User: The target is SecB from Fervidobacterium, a subunit of the preprotein translocase, possibly just one domain of it. The binder is a nanobody, numbered sequentially along its chain.

Target: MTLKATRIGRRRRKIAYKINVVPSLEIQETEEKNYFGRVKLQIDIKGKVRNKIVRKVSVLIVEEFKGEEVDEKNFENLCKINGVANLLLIARAFIASVTSQITYPPIVLPLIDLKSWQK

Starting binder: QVQLQESGGGLVQAGGSLRLSCAASERTFSKYPMGWFRQGPGKEREFAAAINPKGDTMYYADSVKGRFTISRDNDKNTVYLQMNSLKPDDTAVYYCAAGNNPGTTSVRREGFYDYWGQGTQVTVSS

The two are predicted to dock like this:
Amino acid sequence: MTLKATRIGRRRRKIAYKINVVPSLEIQETEEKNYFGRVKLQIDIKGKVRNKIVRKVSVLIVEEFKGEEVDEKNFENLCKINGVANLLLIARAFIASVTSQITYPPIVLPLIDLKSWQK
Amino acid sequence: QVQLQESGGGLVQAGGSLRLSCAASERTFSKYPMGWFRQGPGKEREFAAAINPKGDTMYYADSVKGRFTISRDNDKNTVYLQMNSLKPDDTAVYYCAAGNNPGTTSVRREGFYDYWGQGTQVTVSS
Repeated sequence: MTLKATRIGRRRRKIAYKINVVPSLEIQETEEKNYFGRVKLQIDIKGKVRNKIVRKVSVLIVEEFKGEEVDEKNFENLCKINGVANLLLIARAFIASVTSQITYPPIVLPLIDLKSWQK
Repeated sequence: QVQLQESGGGLVQAGGSLRLSCAASERTFSKYPMGWFRQGPGKEREFAAAINPKGDTMYYADSVKGRFTISRDNDKNTVYLQMNSLKPDDTAVYYCAAGNNPGTTSVRREGFYDYWGQGTQVTVSS
């Protein structure tokens, strides 16, 4: 009897990820030169194997900011730069942590170019 | 060159909702920031809401925060103002505005906008 088990073990299926990141900002004037900003970051991740979705992550992170005695344009720029950058860092850590508890490798968000959003 | 047409105004009881629409005649609509202004009886026209060209940055007057939502559909060349929890003080002619004056003018000021609609009446009864 000559049964041969292949030396090659089982390979993990490679997951193809599609990542959609949508920032938004709402700005309200509370008093003259005083502003309230709400930054939202919606992140949707779909992981596919053989054209079938095997992982799906949806995260909404919201942060609020106040500006007192400031120019609205400057406040807007600070919300976009600092707010979105902070939310991306938080989301990256959170998603990596949550997804590391399953059979597949953790999902780590790529670096995202914010230049188009800042203008 | 850009023509704006508001619609959706009318009479509504306090606490009710209305959705205003503003259709633009220009296919380059997506390059314009858009705003809604209103003029109540005996009052000067005041800012209500604005939205950037991409639709991801929205600006609101304090008097409408949490009750009004501005949005846009660039495929349909249309901007919307969803008005919830309406009060008698919201009674006004509502004007849609488009344009970009890149100087020091804020989106909250009338001088920022180059093009204006004729307005639609919103009346909120008590």

Where is the site?

Expert: It centres on the target's strand from Leu25 to Glu29, with helical residues Glu72, Glu76, Lys80 and Trp117 nearby. The binder's CDR2 and adjoining framework pair with that strand through backbone hydrogen bonds, and CDR3 reaches toward Glu72. Every structure here is computed, and every effect on binding is a prediction from it, with nothing measured.

User: Each step swaps one binder residue in the parent, the best design so far. The first is Y59F. In CDR2, Tyr59 lies against the target's Ile27, Glu72 and Glu76, hydrogen bonding to Glu76. Does the swap impair binding?

Expert: Yes, predicted binding is severely impaired, with no reliable placement on the target. Phenylalanine lacks only the hydroxyl, which suggests the bond to Glu76 matters.

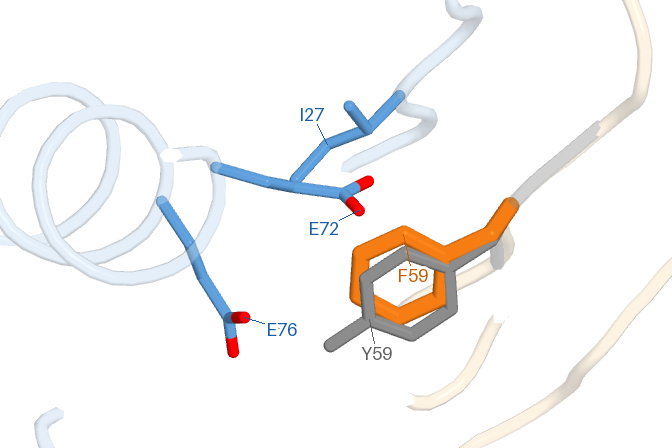
Y59F overlaid on the parent's pose near Ile27, Glu72 and Glu76, with the old side chain gray, the new one orange and target residues blue. Dashes in these pictures mark polar contacts in a single prediction; the description keeps to bonds found in a majority of the models.

User: Should Y59W, replacing that same tyrosine, bind worse than the parent?

Expert: Yes, far worse in the prediction, and its position is uncertain. Tryptophan can donate a hydrogen bond, but its larger ring probably cannot present it to Glu76 as tyrosine does.

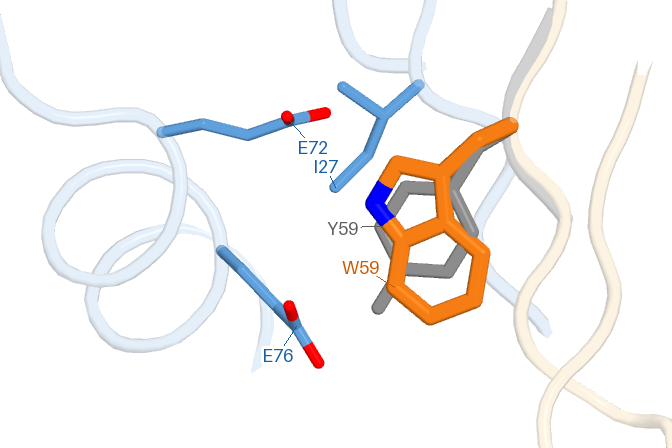
Y59W overlaid on the parent's pose, with target Ile27, Glu72 and Glu76.

User: I only have budget for improvements. Lys54 in CDR2 grazes the target's Trp117. Does K54Y qualify?

Expert: It doesn't; predicted binding falls steeply, and no dependable complex emerges. So light a contact does not explain the loss.

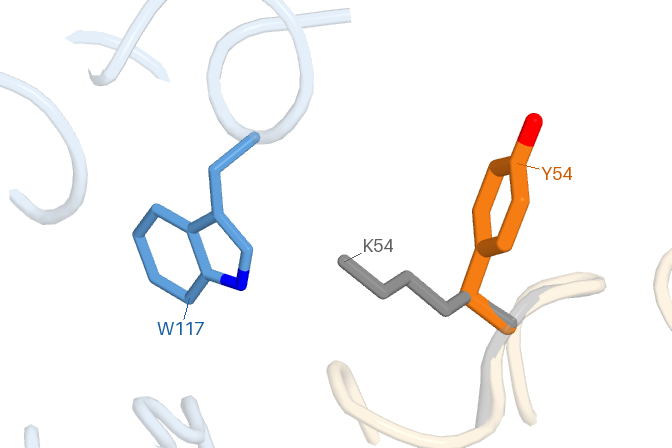
K54Y overlaid on the parent's pose, with target Trp117.

User: Pro53, also in CDR2, makes no lasting contact with the target. Does P53G push affinity up or down?

Expert: Sharply down, as modelled, leaving the binding mode unresolved. Proline restricts the backbone while glycine frees it, so Pro53 may hold the loop in shape.

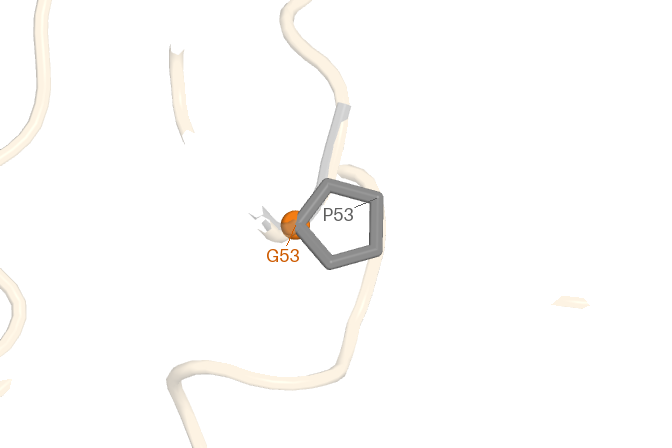
P53G overlaid on the parent's pose, with no target residue close enough to draw.

User: Thr57 in CDR2 touches the target's Leu25 and Lys80, hydrogen bonding to the lysine. Does T57M impair binding?

Expert: Yes, heavily, in the prediction, and the binder finds no convincing seat. A long, flexible side chain may suit this spot beside the paired strands less than compact, branched threonine.

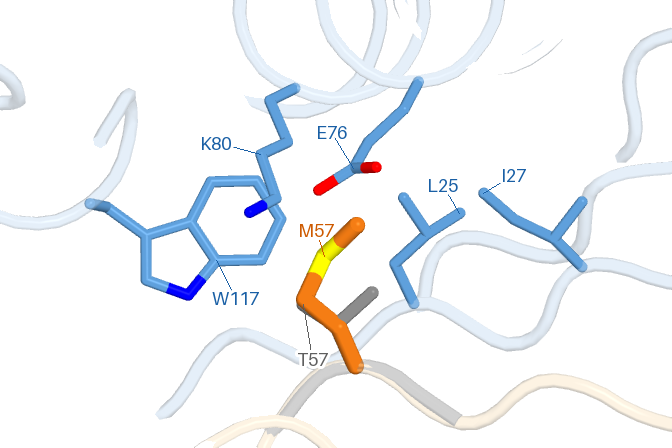
T57M overlaid on the parent's pose, with target Leu25, Ile27, Glu76, Lys80 and Trp117.

User: Y59S replaces the tyrosine that meets the target's Ile27, Glu72 and Glu76. Should it bind worse than the parent?

Expert: Yes, it is expected to be much worse, with no trustworthy arrangement. Serine has a hydroxyl, but is probably too short to reach Glu76 or cover Ile27.

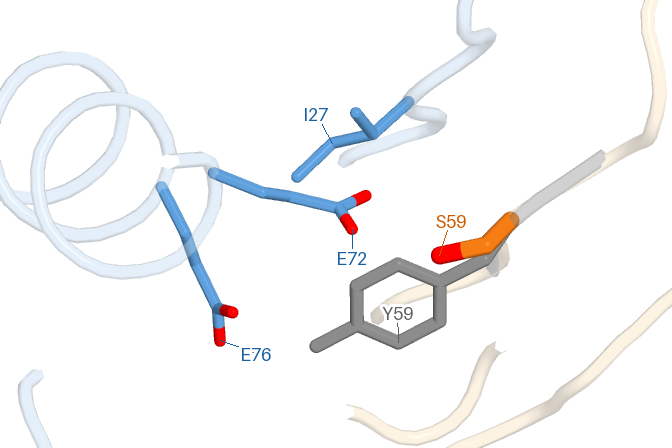
Y59S overlaid on the parent's pose, with target Ile27, Glu72 and Glu76.

User: Arg108 in CDR3 hydrogen bonds to the target's Ile27 backbone, touches Glu29 and forms a salt bridge with Glu72. Does R108V earn a place in my budget?

Expert: It doesn't; computed binding drops a long way, and the docking is unclear. Valine probably offers too little reach and surface to replace arginine's contacts.

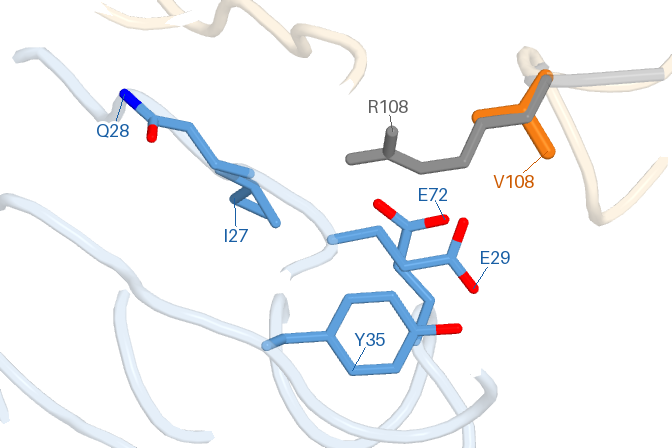
R108V overlaid on the parent's pose, with target Ile27, Gln28, Glu29, Tyr35 and Glu72.

User: Y59G removes the ring and hydroxyl facing the target's Ile27 and Glu76. Up or down?

Expert: Far down in predicted affinity, without a settled complex. Glycine supplies no side-chain contacts and may also loosen the binder's strand.

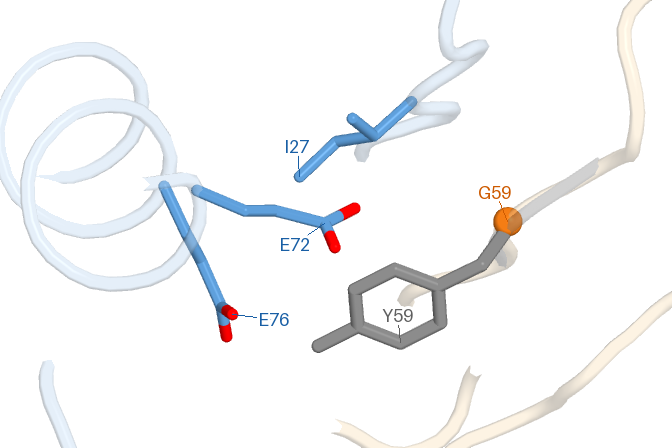
Y59G overlaid on the parent's pose, with target Ile27, Glu72 and Glu76.

User: Asp56 in CDR2 pairs its backbone with the target's Leu25, and both touches and hydrogen bonds to Trp117. Does D56M impair binding?

Expert: No, it improves predicted binding, and this variant becomes the parent. Met56 keeps the backbone pairing and rests against Trp117 without the hydrogen bond. Elsewhere, the binder's Lys54 gains a hydrogen bond to the target's Ser116 backbone, while Thr57 loses its bond to Lys80. A nonpolar side chain plausibly suits the tryptophan ring better than a charge, though the new Lys54 bond may contribute.

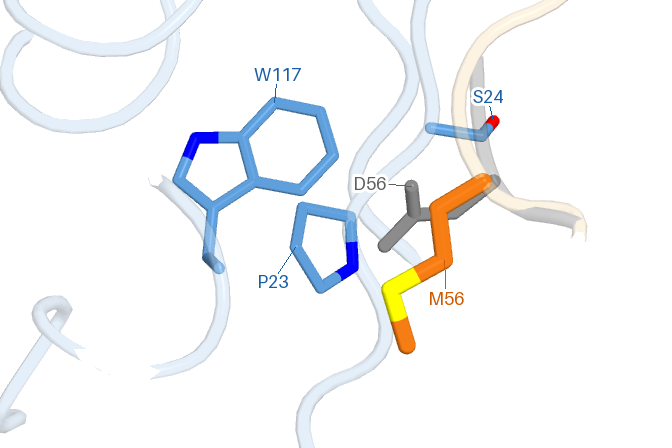
D56M with target Pro23, Ser24 and Trp117.

User: Asn52 in CDR2 just brushes the target's Lys119. Should N52V bind worse than the new parent?

Expert: Yes, far worse by prediction, and its placement is doubtful. That faint contact cannot account for it; perhaps asparagine helps shape the loop.

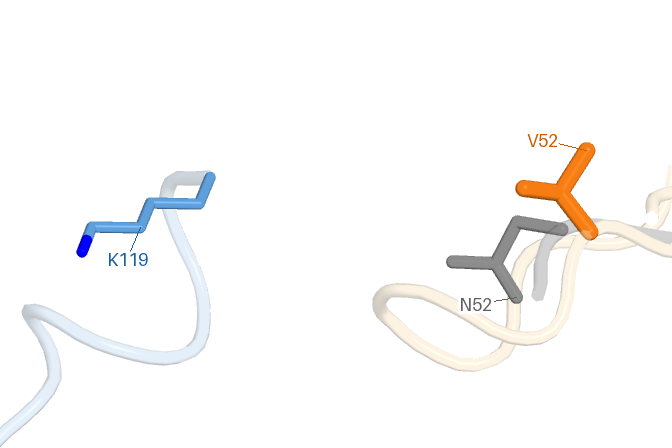
N52V with target Lys119.

User: Thr57 now rests only on the target's Leu25. Does T57R qualify as an improvement?

Expert: It doesn't; modelled binding falls drastically, with no credible fit. Like methionine, arginine may be too long here, and it would bring positive charge near the target's Lys80.

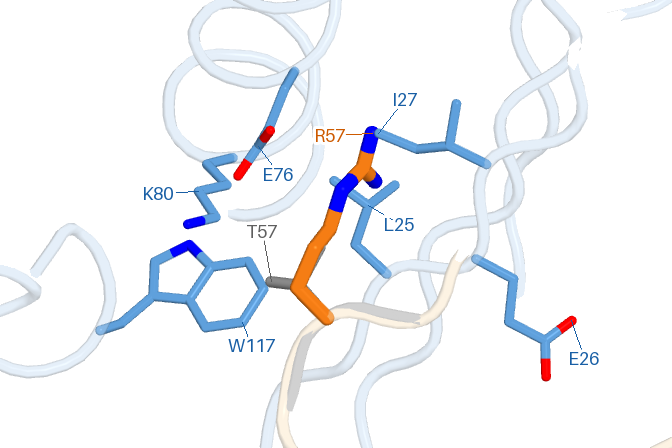
T57R overlaid on the parent's pose, with target Leu25, Glu26, Ile27, Glu76, Lys80 and Trp117.

User: Arg108 still has its bond to the target's Ile27 backbone, its Glu29 contact and its Glu72 salt bridge. Does R108F move affinity up or down?

Expert: Up, in the prediction, so R108F joins D56M in the parent. Phe108 gives up the polar bonds and nestles against the target's Ile27, Gln28, Glu29, Tyr35 and Glu72. The binder's Ser106 and the backbone of Val107 now hydrogen bond to Glu72, and Met56 reaches the target's Pro23, while Tyr59 loses touch with Glu72. A broad ring seems to fill this space as valine could not, with neighbours taking over the bonding to Glu72.

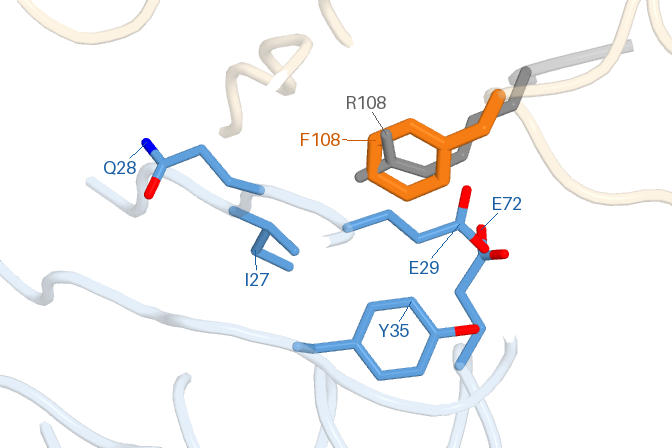
R108F with target Ile27, Gln28, Glu29, Tyr35 and Glu72.

User: Does T57I, at the threonine touching the target's Leu25, impair binding?

Expert: No, predicted binding is left intact, and the parent stays. Ile57 keeps Leu25 and also meets the target's Lys80 and Trp117, to no evident gain. It branches next to the backbone, as threonine does, which may be why it is tolerated.

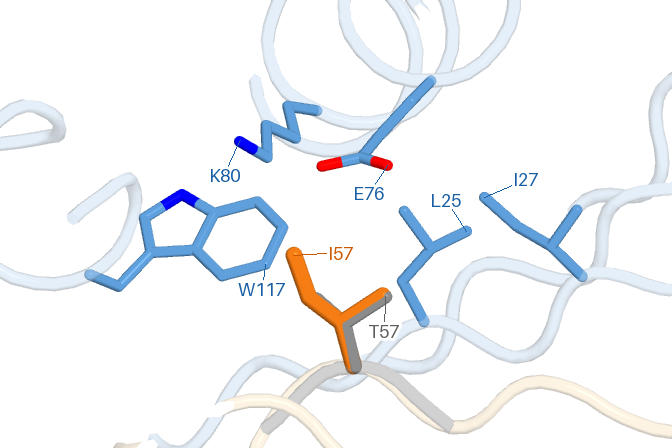
T57I with target Leu25, Ile27, Glu76, Lys80 and Trp117.

User: Arg109 in CDR3 forms a salt bridge with the target's Glu29. Should R109G bind worse than the parent?

Expert: Yes, it is expected to be much worse, and the complex becomes uncertain. Losing the charge pair is a likely cause, though glycine could also slacken the loop beside Phe108.

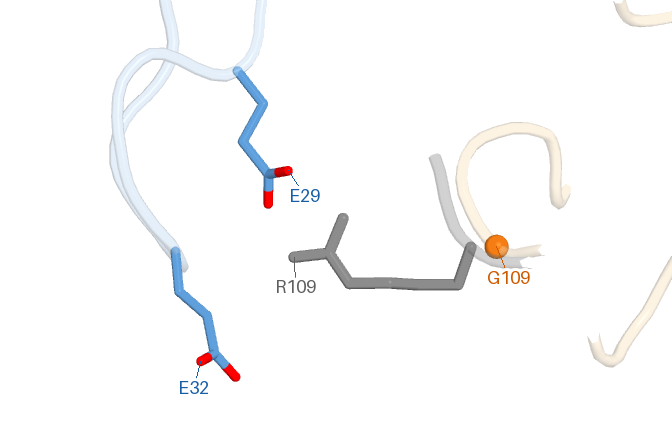
R109G overlaid on the parent's pose, with target Glu29 and Glu32.

User: Phe108 sits among the target's Ile27, Gln28, Glu29, Tyr35 and Glu72. Is F108I worth my budget?

Expert: No, predicted binding goes down. Ile108 retains only Glu29. The binder's Thr57 picks up contact with Glu76 and Tyr59 regains Glu72, but Tyr59 no longer lies snugly against Glu76, and Met56 leaves Pro23. Together with valine, this suggests that being nonpolar is not enough and the position needs reach.

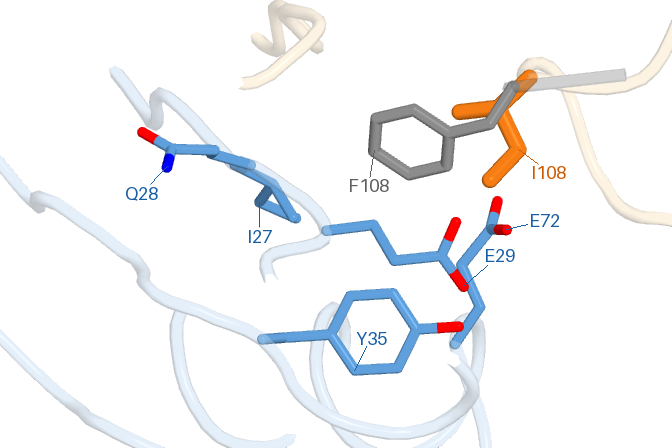
F108I with target Ile27, Gln28, Glu29, Tyr35 and Glu72.

User: In the parent, Tyr59 contacts the target's Ile27 and Glu76 and hydrogen bonds to the latter. Does Y59N send affinity up or down?

Expert: Steeply down, as computed, with no clear binding mode. Asparagine can hydrogen bond, but probably lacks both the length to reach Glu76 and the surface to cover Ile27.

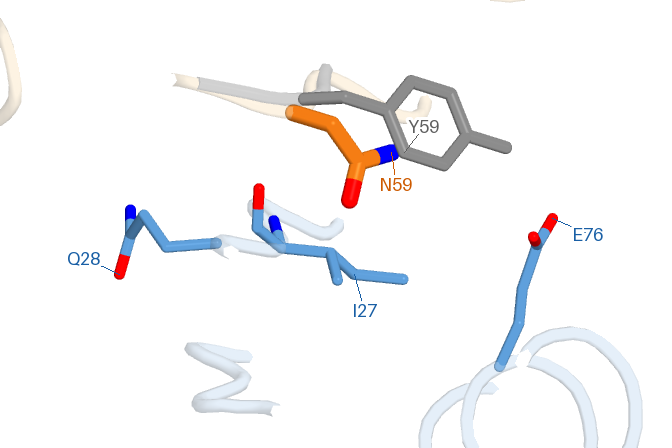
Y59N overlaid on the parent's pose, with target Ile27, Gln28 and Glu76.

User: Does T57V, again at the threonine against the target's Leu25, impair binding?

Expert: No, modelled binding is about level, so the parent keeps threonine. Val57 holds the Leu25 contact with nearly the same shape, suggesting the hydroxyl is dispensable in this parent.

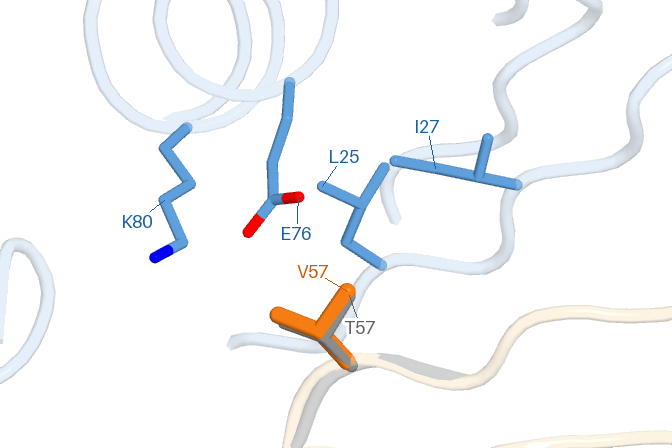
T57V with target Leu25, Ile27, Glu76 and Lys80.

User: Val107 in CDR3 hydrogen bonds through its backbone to the target's Glu72. Should V107P bind worse than the parent?

Expert: No, it is predicted to be about the same, and is not carried forward. Proline has no backbone NH to donate and only skims Glu72. The binder's Ser106 also loses its Glu72 bond and Met56 loses Pro23, while Asp62 gains contact with the target's Thr30. Those Glu72 bonds seem expendable, or proline's rigidity may offset their loss.

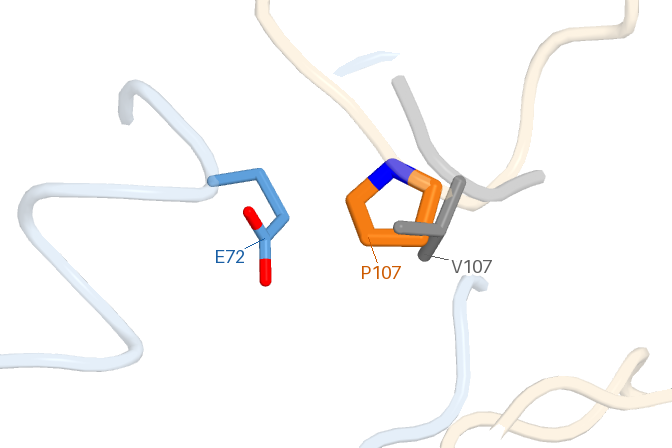
V107P with target Glu72.

User: Which design comes out best?

Expert: The one carrying D56M and R108F. It is predicted to bind far better than the starting binder, with moderate confidence in the modelled interface.

Final binder: QVQLQESGGGLVQAGGSLRLSCAASERTFSKYPMGWFRQGPGKEREFAAAINPKGMTMYYADSVKGRFTISRDNDKNTVYLQMNSLKPDDTAVYYCAAGNNPGTTSVFREGFYDYWGQGTQVTVSS

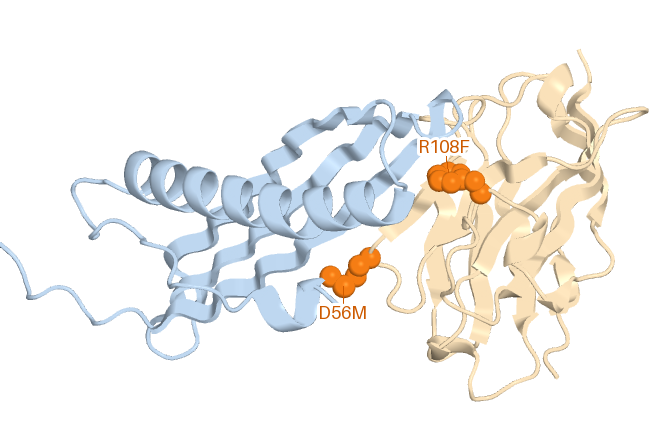
The whole final complex, with the target pale blue, the binder pale orange and the side chains that differ from the start as orange spheres.

User: What does this target want from a binder?

Expert: The predictions favor a strand laid along the target's own, with the binder's Met56, Met58 and Tyr60 pairing through their backbones with Leu25 and Ile27. On that base, they favor methionine over aspartate at binder position 56, against Trp117 and Pro23, and a broad aromatic ring at 108, between Ile27, Tyr35 and Glu72. Position 59 accepts only tyrosine among the residues tried, apparently because it both covers Ile27 and bonds to Glu76. Arg109 is best kept opposite Glu29, and position 57 suits a compact, branched side chain such as threonine, valine or isoleucine, while 107 tolerates proline.

They disfavor long side chains at 57, short aliphatic ones at 108 and glycine at 109. They also argue for leaving Asn52, Pro53 and Lys54 alone, since the swap tried at each is costly despite little direct contact with the target at that step.